Antibody Fv mutations against the mouse autoimmune regulator HSR domain

The target is the HSR domain of mouse autoimmune regulator: MAGGDGMLRRLLRLHRTEIAVAIDSAFPLLHALADHDVVPEDKFQETLRLKEKEGCPQAFHALLSWLLTRDSGAILDFWRILFKDYNLERYSRLHSILDGFPKDVD

The starting Fv, with heavy (HC) and light (LC) chains each numbered sequentially: VH: QVQLVQSGAEVKKPGSSVKVSCKASGYLFLFYDIHWVRQAPGQGLEWMGIIEILYEKSYYNQRFKGRVTITADESTSTAYMELSSLRSEDTAVYYCARALIGRNNADYWGQGTLVTVSS VL: DIVMTQTPLSLSVTPGQPASISCRSSQSLLSSRGTNLLHWYLQKPGQSPQLLIYKASNRASGVPDRFSGSGSGTDFTLKISRVEAEDVGVYYCMQGLRRPLTFGQGTKLEIK

Co-folded model of the target and the binder:
């Protein structure tokens, strides 16, 4: 997806907070990201600790902010995992977030 | 304004192949699946297959048993359907249609492409 | 494959009168999330199909409220409370639960 890297990163940056608020449980999204090596073990544990201290939306906002500093492959993998059917089922607001995406991100 | 614009009508001989294009505009192509559905004259709708653009994966109705190939080019926001080893019963209007990732309820359809297979 | 059976296959309705179309599937269309993955399309003469109802009972954008869908599991109904001339065409139900996706045979609606 040569033409899509800037778009996917920009889209994540624009919707970071909205996505984080939609994630009201670490399982299964965080665990799936770890399973696919998008989130390394130390970041996985850090995110769980932050979730206990600050709550799930704030923990995921921090995780997504960190993810925005990663390479384009990690960003693509995040989007592919986010939209797996088990995440779409668990986090019912994701489809409406998708519907609200602007047609011209870049 | 969402648009799916398909290539023009084709007349083909039995045994040949046809490749229909579907150019998308007005939406984020990467986040929609493209379905292909055909309709023989005076008949109902038949699902041929799907490409999941984000995942670069295609799935096919087994009834076509290797005769259908569905591809896409993200850089041009264009999907393609190729049907090989054409028979007279493949005469139909071929539609592309988009559905949001994870949904199978296509909400925008192309204008259709008539493919006529005759000797 | 999930077989979708529509009744009637054609109907003729006086303008202003109600219409009802039935769709039956060979397997339950209820997903693990408790939603029915049954959709209704209208194909007006000379046009591409258009989404009318999704997930059994939700109207698509721009669809008048005289259209309603109901049903669960294997038995579904599309109702038009008062038929208008613009409603002429062929109505298809479609299941979105399992690939290959399958359509009913269609119900042709005409104004008499």
């Amino acid at each position: 997806m040569a033409g899509g890297d800037g778009m996917l990163r920009r889209l994540l940056r624009l919707h970071r907070t909205e996505i984080a608020v939609a994630i009201d449980s670490a399982f299964p999204l965080l665990h799936a990201l770890a399973d696919h090596d998008v989130v390394p073990e130390d970041k996985f544990q850090e995110t769980l600790r932050l979730k206990e201290k600050e709550g799930c939306p704030q923990a995921f906002h921090a995780l997504l902010s960190w993810l925005l500093t990663r390479d384009s492959g990690a960003i693509l993998d995040f989007w592919r995992i986010l939209f797996k059917d088990y995440n779409l089922e668990r986090y019912s607001r994701l489809h409406s977030i998708l519907d609200g995406f602007p047609k011209d991100v870049d | 304004q969402v648009q799916l614009v398909q290539s023009g009508a084709e007349v083909k001989k039995p045994g040949s192949s046809v490749k229909v294009s579907c150019k998308a505009s007005g939406y984020l192509f990467l986040f929609y699946d493209i379905h292909w559905v055909r309709q023989a004259p005076g008949q109902g709708l038949e699902w041929m297959g799907i490409i999941e653009i984000l995942y670069e994966k295609s799935y096919y109705n087994q009834r076509f048993k290797g005769r259908v190939t569905i591809t896409a080019d993200e850089s041009t926001s264009t999907a393609y359907m190729e049907l090989s080893s054409l028979r007279s019963e493949d005469t139909a209007v071929y539609y592309c249609a988009r559905a949001l990732i994870g949904r199978n309820n296509a909400d925008y359809w192309g204008q259709g492409t008539l493919v006529t297979v005759s000797s | 494959d999930i077989v979708m059976t529509q009744t009637p296959l054609s109907l003729s309705v006086t303008p202003g009168q109600p219409a009802s179309i039935s769709c039956r599937s060979s397997q339950s269309l209820l997903s693990s999330r408790g939603t029915n993955l049954l959709h209704w399309y209208l194909q007006k003469p000379g046009q591409s199909p258009q989404l009318l109802i999704y997930k059994a009972s939700n109207r698509a954008s721009g669809v008048p409220d005289r259209f309603s869908g109901s049903g669960s599991g294997t038995d579904f109904t599309l109702k038009i409370s008062r038929v208008e001339a613009e409603d002429v065409g062929v109505y298809y139900c479609m299941q979105g639960l399992r690939r290959p996706l399958t359509f009913g045979q269609g119900t042709k609606l005409e104004i008499k």

None of these binders has been made or assayed, and every structure and outcome is a computed prediction.

1. What does HC E56G/R103Q do, given that HC E56 only grazes target R80, while HC R103 lies against target H95 and hydrogen-bonds to it? The variant ranks lower, so the starting design remains the incumbent, the best so far. HC G56 brushes target M1 and R80, HC Q103 has no lasting partner, and HC F31 and L100 slip off target L98. The lost nonpolar packing may outweigh new hydrogen bonds to the target's tail.

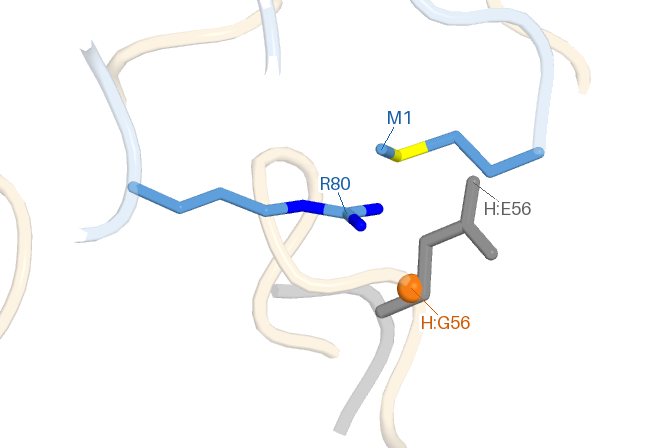
HC E56G beside target M1 and R80, with the old side chain gray, the new one orange and target residues blue. Only one of the repeated predictions is pictured each time, with dashes for its possible hydrogen bonds; the text goes by what most predictions agree on, which may be fewer bonds.

2. HC F31 in CDR-H1 nestles among target L8, L11, W79, F83, L98 and F101, and HC L100 in CDR-H3 rests on target H95 and L98. How does HC F31Y/L100N fare? It ranks far lower and is discarded. The binder cannot be placed reliably, so its new contacts are unknown. Both mutations bring polar groups to a largely oily surface, where burying them is probably costly.

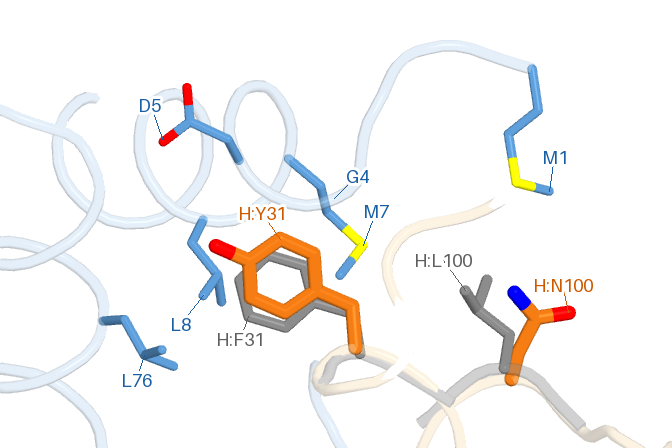
HC F31Y/L100N, with the old binder overlaid on the new pose, near target M1, G4, D5, M7, L8 and L76.

3. HC L28 touches target L11, F101 and V105, HC F31 fills its hydrophobic pocket, and HC R103 bonds to target H95. What follows from HC L28I/F31W/R103T? The set is predicted to destabilize the complex and is dropped. HC I28 retains only target L11, HC W31 loses target L98, and HC T103 hardly reaches target H95. Tryptophan may fit the pocket less well than phenylalanine, though its effect is not isolated.

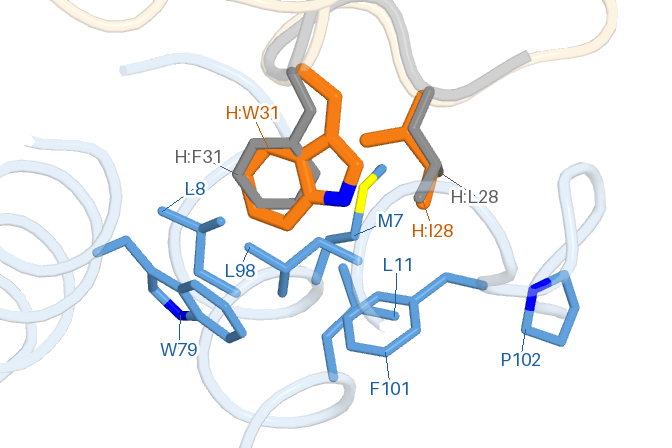
HC L28I/F31W among target M7, L8, L11, W79, L98, F101 and P102.

4. Where does HC F31Y/L54E/I101R land, when HC F31 occupies the pocket, HC L54 lies on target R80, and HC I101 touches target F83 and bonds through its backbone to target H95? Far below the incumbent, which stays. The predicted arrangement is too uncertain to read contacts from. Putting a hydroxyl and charges in place of nonpolar contact surfaces plausibly suits this site poorly.

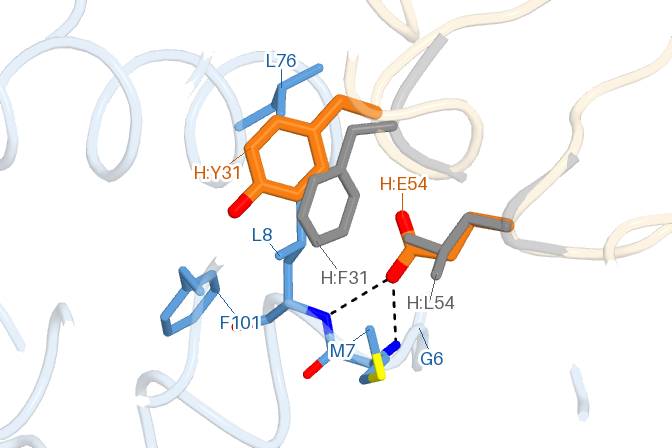
HC F31Y/L54E, with the old binder superimposed on the new pose, near target G6, M7, L8, L76 and F101.

5. HC Y27 skims target K103, and HC L100 covers target H95 and L98. What is the effect of HC Y27D/L100V? It is predicted to be harmful and is not kept. HC D27 gains packing and a backbone hydrogen bond with target K103, and HC R103 forms a salt bridge with target D99. However, HC V100 holds only target L98, HC F31 loses target L8, and HC I101 loses target F83. The polar gains apparently do not repay the lost packing.

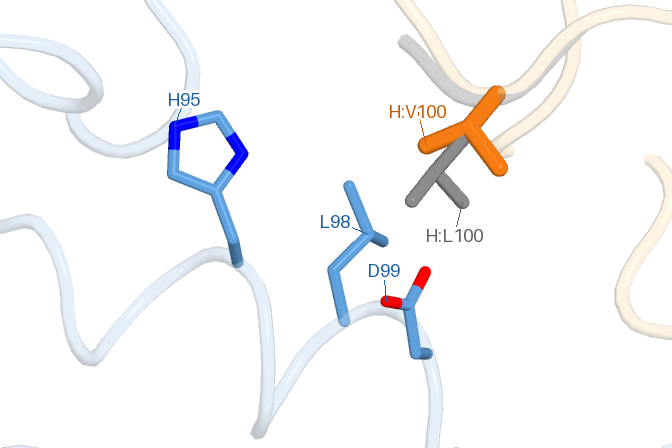
HC L100V with target H95, L98 and D99.

6. HC Y55 in CDR-H2 leans on target R80 and hydrogen-bonds to the backbone of target R80 and F83; HC R103 bonds to target H95, and LC R33 to the backbone of target E89. How does HC Y55W/R103Q with LC R33K compare? It ranks higher and becomes the incumbent. HC W55 keeps the bond to target R80 and packs against both R80 and F83, while HC Q103 and LC K33 make only faint contact. The broader indole ring is a likely source of the gain, although the mutations arrive together.

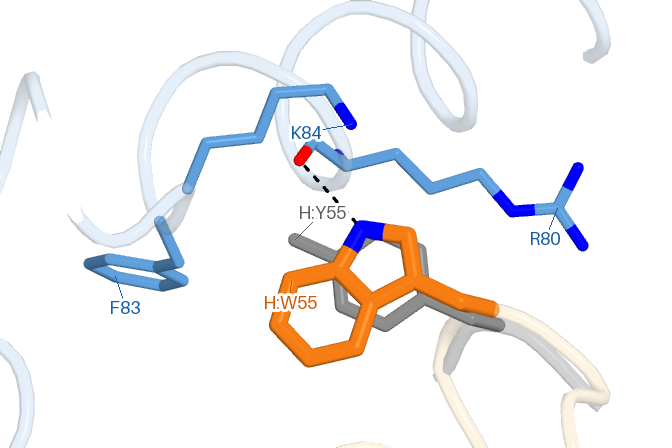
HC Y55W with target R80, F83 and K84.

7. HC L28 now sits against target M7, F101 and V105, and HC Y32 just reaches target K103. What comes of HC L28I/Y32H? The pair is predicted to stabilize the complex, and both mutations carry forward. HC I28 adds target L11 to the leucine's contacts, while HC H32 has no persistent partner. Isoleucine branches closer to the backbone, which may suit this nonpolar patch when HC F31 is its neighbor.

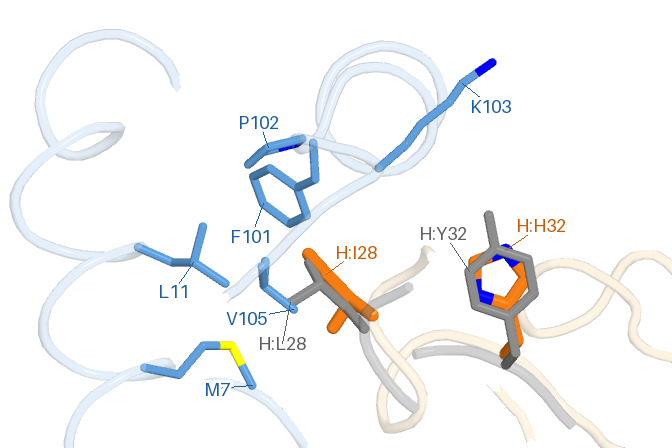
HC L28I/Y32H near target M7, L11, F101, P102, K103 and V105.

8. What happens with HC W55Y/I101L, where HC W55 spans target R80 and F83, and HC I101 lightly touches target F83, L88, H95 and L98? The design ranks lower, leaving the incumbent in place. HC Y55 bonds to the backbone of target R80, F83 and K84 but stops packing on F83, which HC L101 now touches. HC I28 also loses target L11. Tryptophan's ring surface may be worth more here than tyrosine's extra hydrogen bonds.

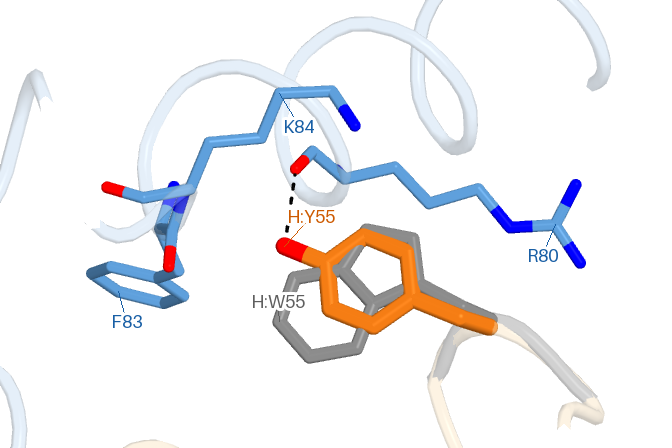
HC W55Y with target R80, F83 and K84.

9. In the incumbent, HC Q103 hydrogen-bonds to target H95, and LC T35 has no regular contact with the target. How does HC Q103K with LC T35I rank? Slightly higher, enough for both to be kept. HC K103 lies against target H95, which now bonds to the backbone of HC I101, while LC I35 stays unengaged. Lysine's flexible chain may help settle CDR-H3 against the histidine, though an indirect LC contribution remains possible.

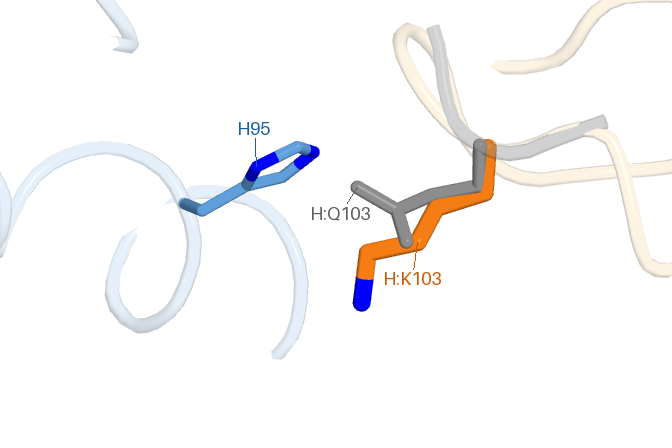
HC Q103K beside target H95.

10. HC G102 grazes target H95, and neither HC K57 nor LC L101 engages the target. What does HC K57T/G102H with LC L101Y bring? The combination is predicted to destabilize the complex and is set aside. HC H102 hydrogen-bonds to target D85 and the F83 backbone and touches target L88; the other new residues find no partner. The binder shifts and HC F31 loses target L11 and L98, which may account for the drop.

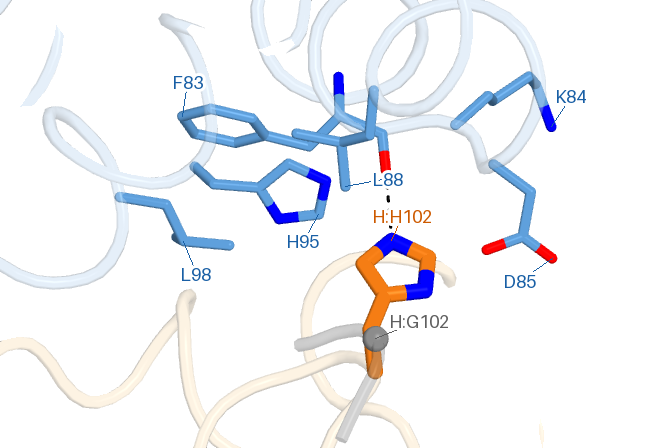
HC G102H among target F83, K84, D85, L88, H95 and L98.

11. HC D33 in CDR-H1 makes no sustained contact with the target. What does HC D33N do alone? It is predicted to be slightly helpful and joins the incumbent. HC N33 is no more engaged, and HC L54 loses packing on target F83, so the contacts do not explain the gain. Removing a negative charge may act indirectly.

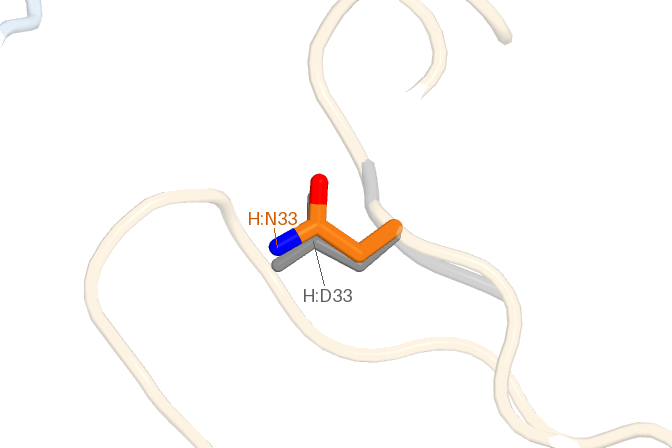
HC D33N, with no target residue close enough to draw.

12. HC W55 covers target R80 and F83, HC L100 meets target L98 and D99, and LC K33 rests on target E89. Where does HC W55Y/L100N with LC K33R fall? It ranks far lower and is not retained. LC R33 gains a salt bridge to target E89, but HC Y55 gives up target F83 and HC N100 only skims target D99. HC I101 and K103 lose their holds too, suggesting that the leucine helps seat CDR-H3.

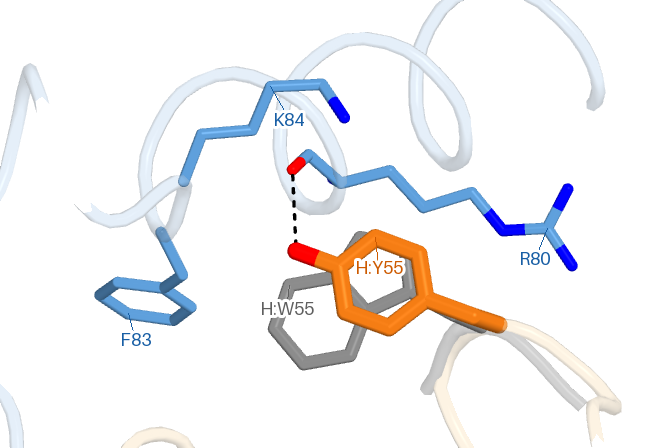
HC W55Y beside target R80, F83 and K84.

13. With HC N33 unengaged, HC W55 on target R80 and F83, and HC K103 on target H95, what does HC N33D/W55Y/K103R do? Restoring these starting residues is predicted to be very harmful, and the incumbent stands. HC D33 remains unengaged and HC R103 still touches target H95. HC Y55 trades packing on target F83 for backbone hydrogen bonds, and HC I101 leaves target L98. Thinner nonpolar contact is a plausible cause.

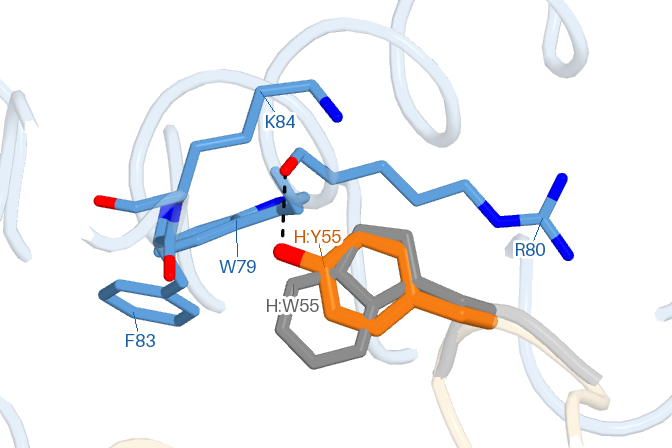
HC W55Y with target W79, R80, F83 and K84.

14. HC I101 touches target L98 and bonds through its backbone to target H95, while HC G102 brushes target L88 and H95. How does HC I101L/G102K turn out? It is predicted to destabilize the complex greatly and is rejected. HC L101 adds target F83, and HC K102 reaches target L88 and forms a salt bridge with target D85. Yet the loop's hold on target H95 goes, and HC F31 and L100 lose target L98. The lysine may draw the loop out of position.

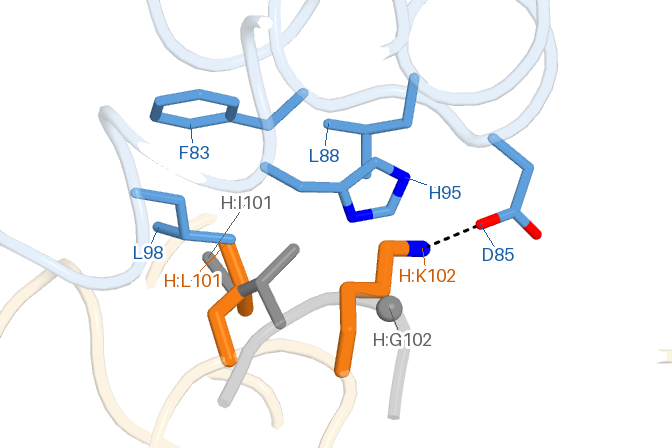
HC I101L/G102K among target F83, D85, L88, H95 and L98.

15. What about HC G102Y with LC R99Y, replacing the glycine near target L88 and H95 and an arginine with no stable target partner? The result ranks far lower, so neither is kept. HC Y102 packs against target L88, H95 and L98 and bonds to target H95 and D99; LC Y99 remains unengaged. HC F31 loses target L11 and HC I101 loses its bond to target H95, so the new HC ring may displace more useful contacts.

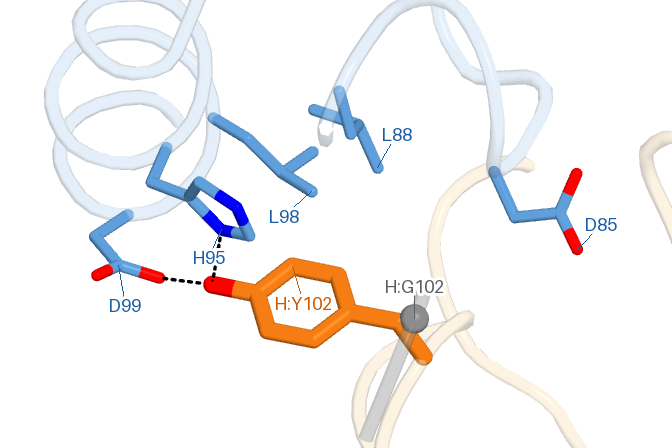
HC G102Y with target D85, L88, H95, L98 and D99.

16. HC I101 still holds target H95 and L98, with HC G102 close to target L88 and H95. What is the verdict on HC I101L/G102H? It is predicted to be harmless, ranking about level, and the incumbent is unchanged. HC L101 packs against target F83 and L98, while HC H102 bonds to the target F83 backbone and touches target D85 and L88. These gains may offset losses at target H95 and E89. Unlike in trial 10, HC F31 keeps its contacts, perhaps explaining why histidine is tolerated here.

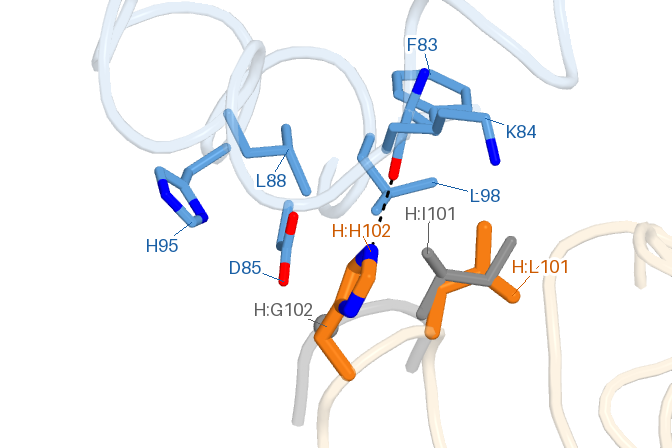
HC I101L/G102H among target F83, K84, D85, L88, H95 and L98.

17. HC H32 lacks a consistent target contact, and HC G102 skims target L88 and H95. How does HC H32Y/G102Y fare? It ranks far below the incumbent and is dropped. HC Y32 grazes target P102, while HC Y102 packs against target F83, D85 and L88 and bonds to the backbone there. The binder moves, with HC F31 losing target L8 and L98 and HC I28 losing target M7. Accommodating the ring in CDR-H3 seems to disturb CDR-H1.

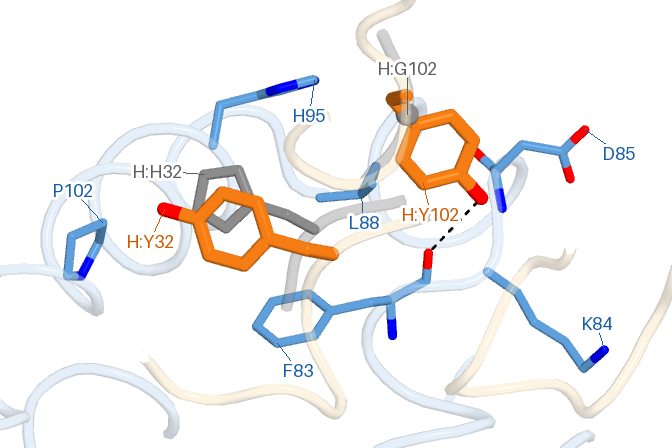
HC H32Y/G102Y near target F83, K84, D85, L88, H95 and P102.

The best design is the incumbent from trial 11, carrying HC L28I/Y32H/D33N/Y55W/R103K and LC R33K/T35I. It ranks far higher than the start, and its interface is predicted with confidence.

Its sequence: VH: QVQLVQSGAEVKKPGSSVKVSCKASGYIFLFHNIHWVRQAPGQGLEWMGIIEILWEKSYYNQRFKGRVTITADESTSTAYMELSSLRSEDTAVYYCARALIGKNNADYWGQGTLVTVSS VL: DIVMTQTPLSLSVTPGQPASISCRSSQSLLSSKGINLLHWYLQKPGQSPQLLIYKASNRASGVPDRFSGSGSGTDFTLKISRVEAEDVGVYYCMQGLRRPLTFGQGTKLEIK

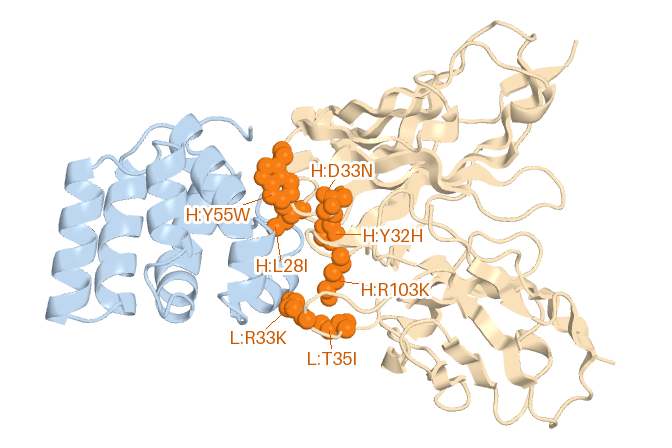
The whole final complex, with the target pale blue, the binder pale orange and side chains that differ from the start as orange spheres.

The predictions favor a binder that covers the target's nonpolar helical surface. In CDR-H1, that means phenylalanine at HC 31, among target L8, L11, W79, F83, L98 and F101, flanked by aliphatic HC I28 and L30. In CDR-H2, HC L54 holds target R80, and tryptophan at HC 55 covers target R80 and F83; every set that restores tyrosine ranks lower. In CDR-H3, aliphatic HC L100 and I101 cover target L98, with the HC I101 backbone bonded to target H95. Lysines at HC 103 and LC 33 rest on target H95 and E89, respectively. Asparagine is slightly preferred to aspartate at HC 33, the only mutation assessed alone.

The predictions disfavor sets that replace HC F31 with tyrosine or tryptophan, or make HC L100 smaller or polar. Glycine is the safest choice at HC 102, where histidine is tolerated in one setting and lysine or tyrosine accompanies large drops. New hydrogen bonds and salt bridges are generally not favored when they come at the expense of the central hydrophobic packing.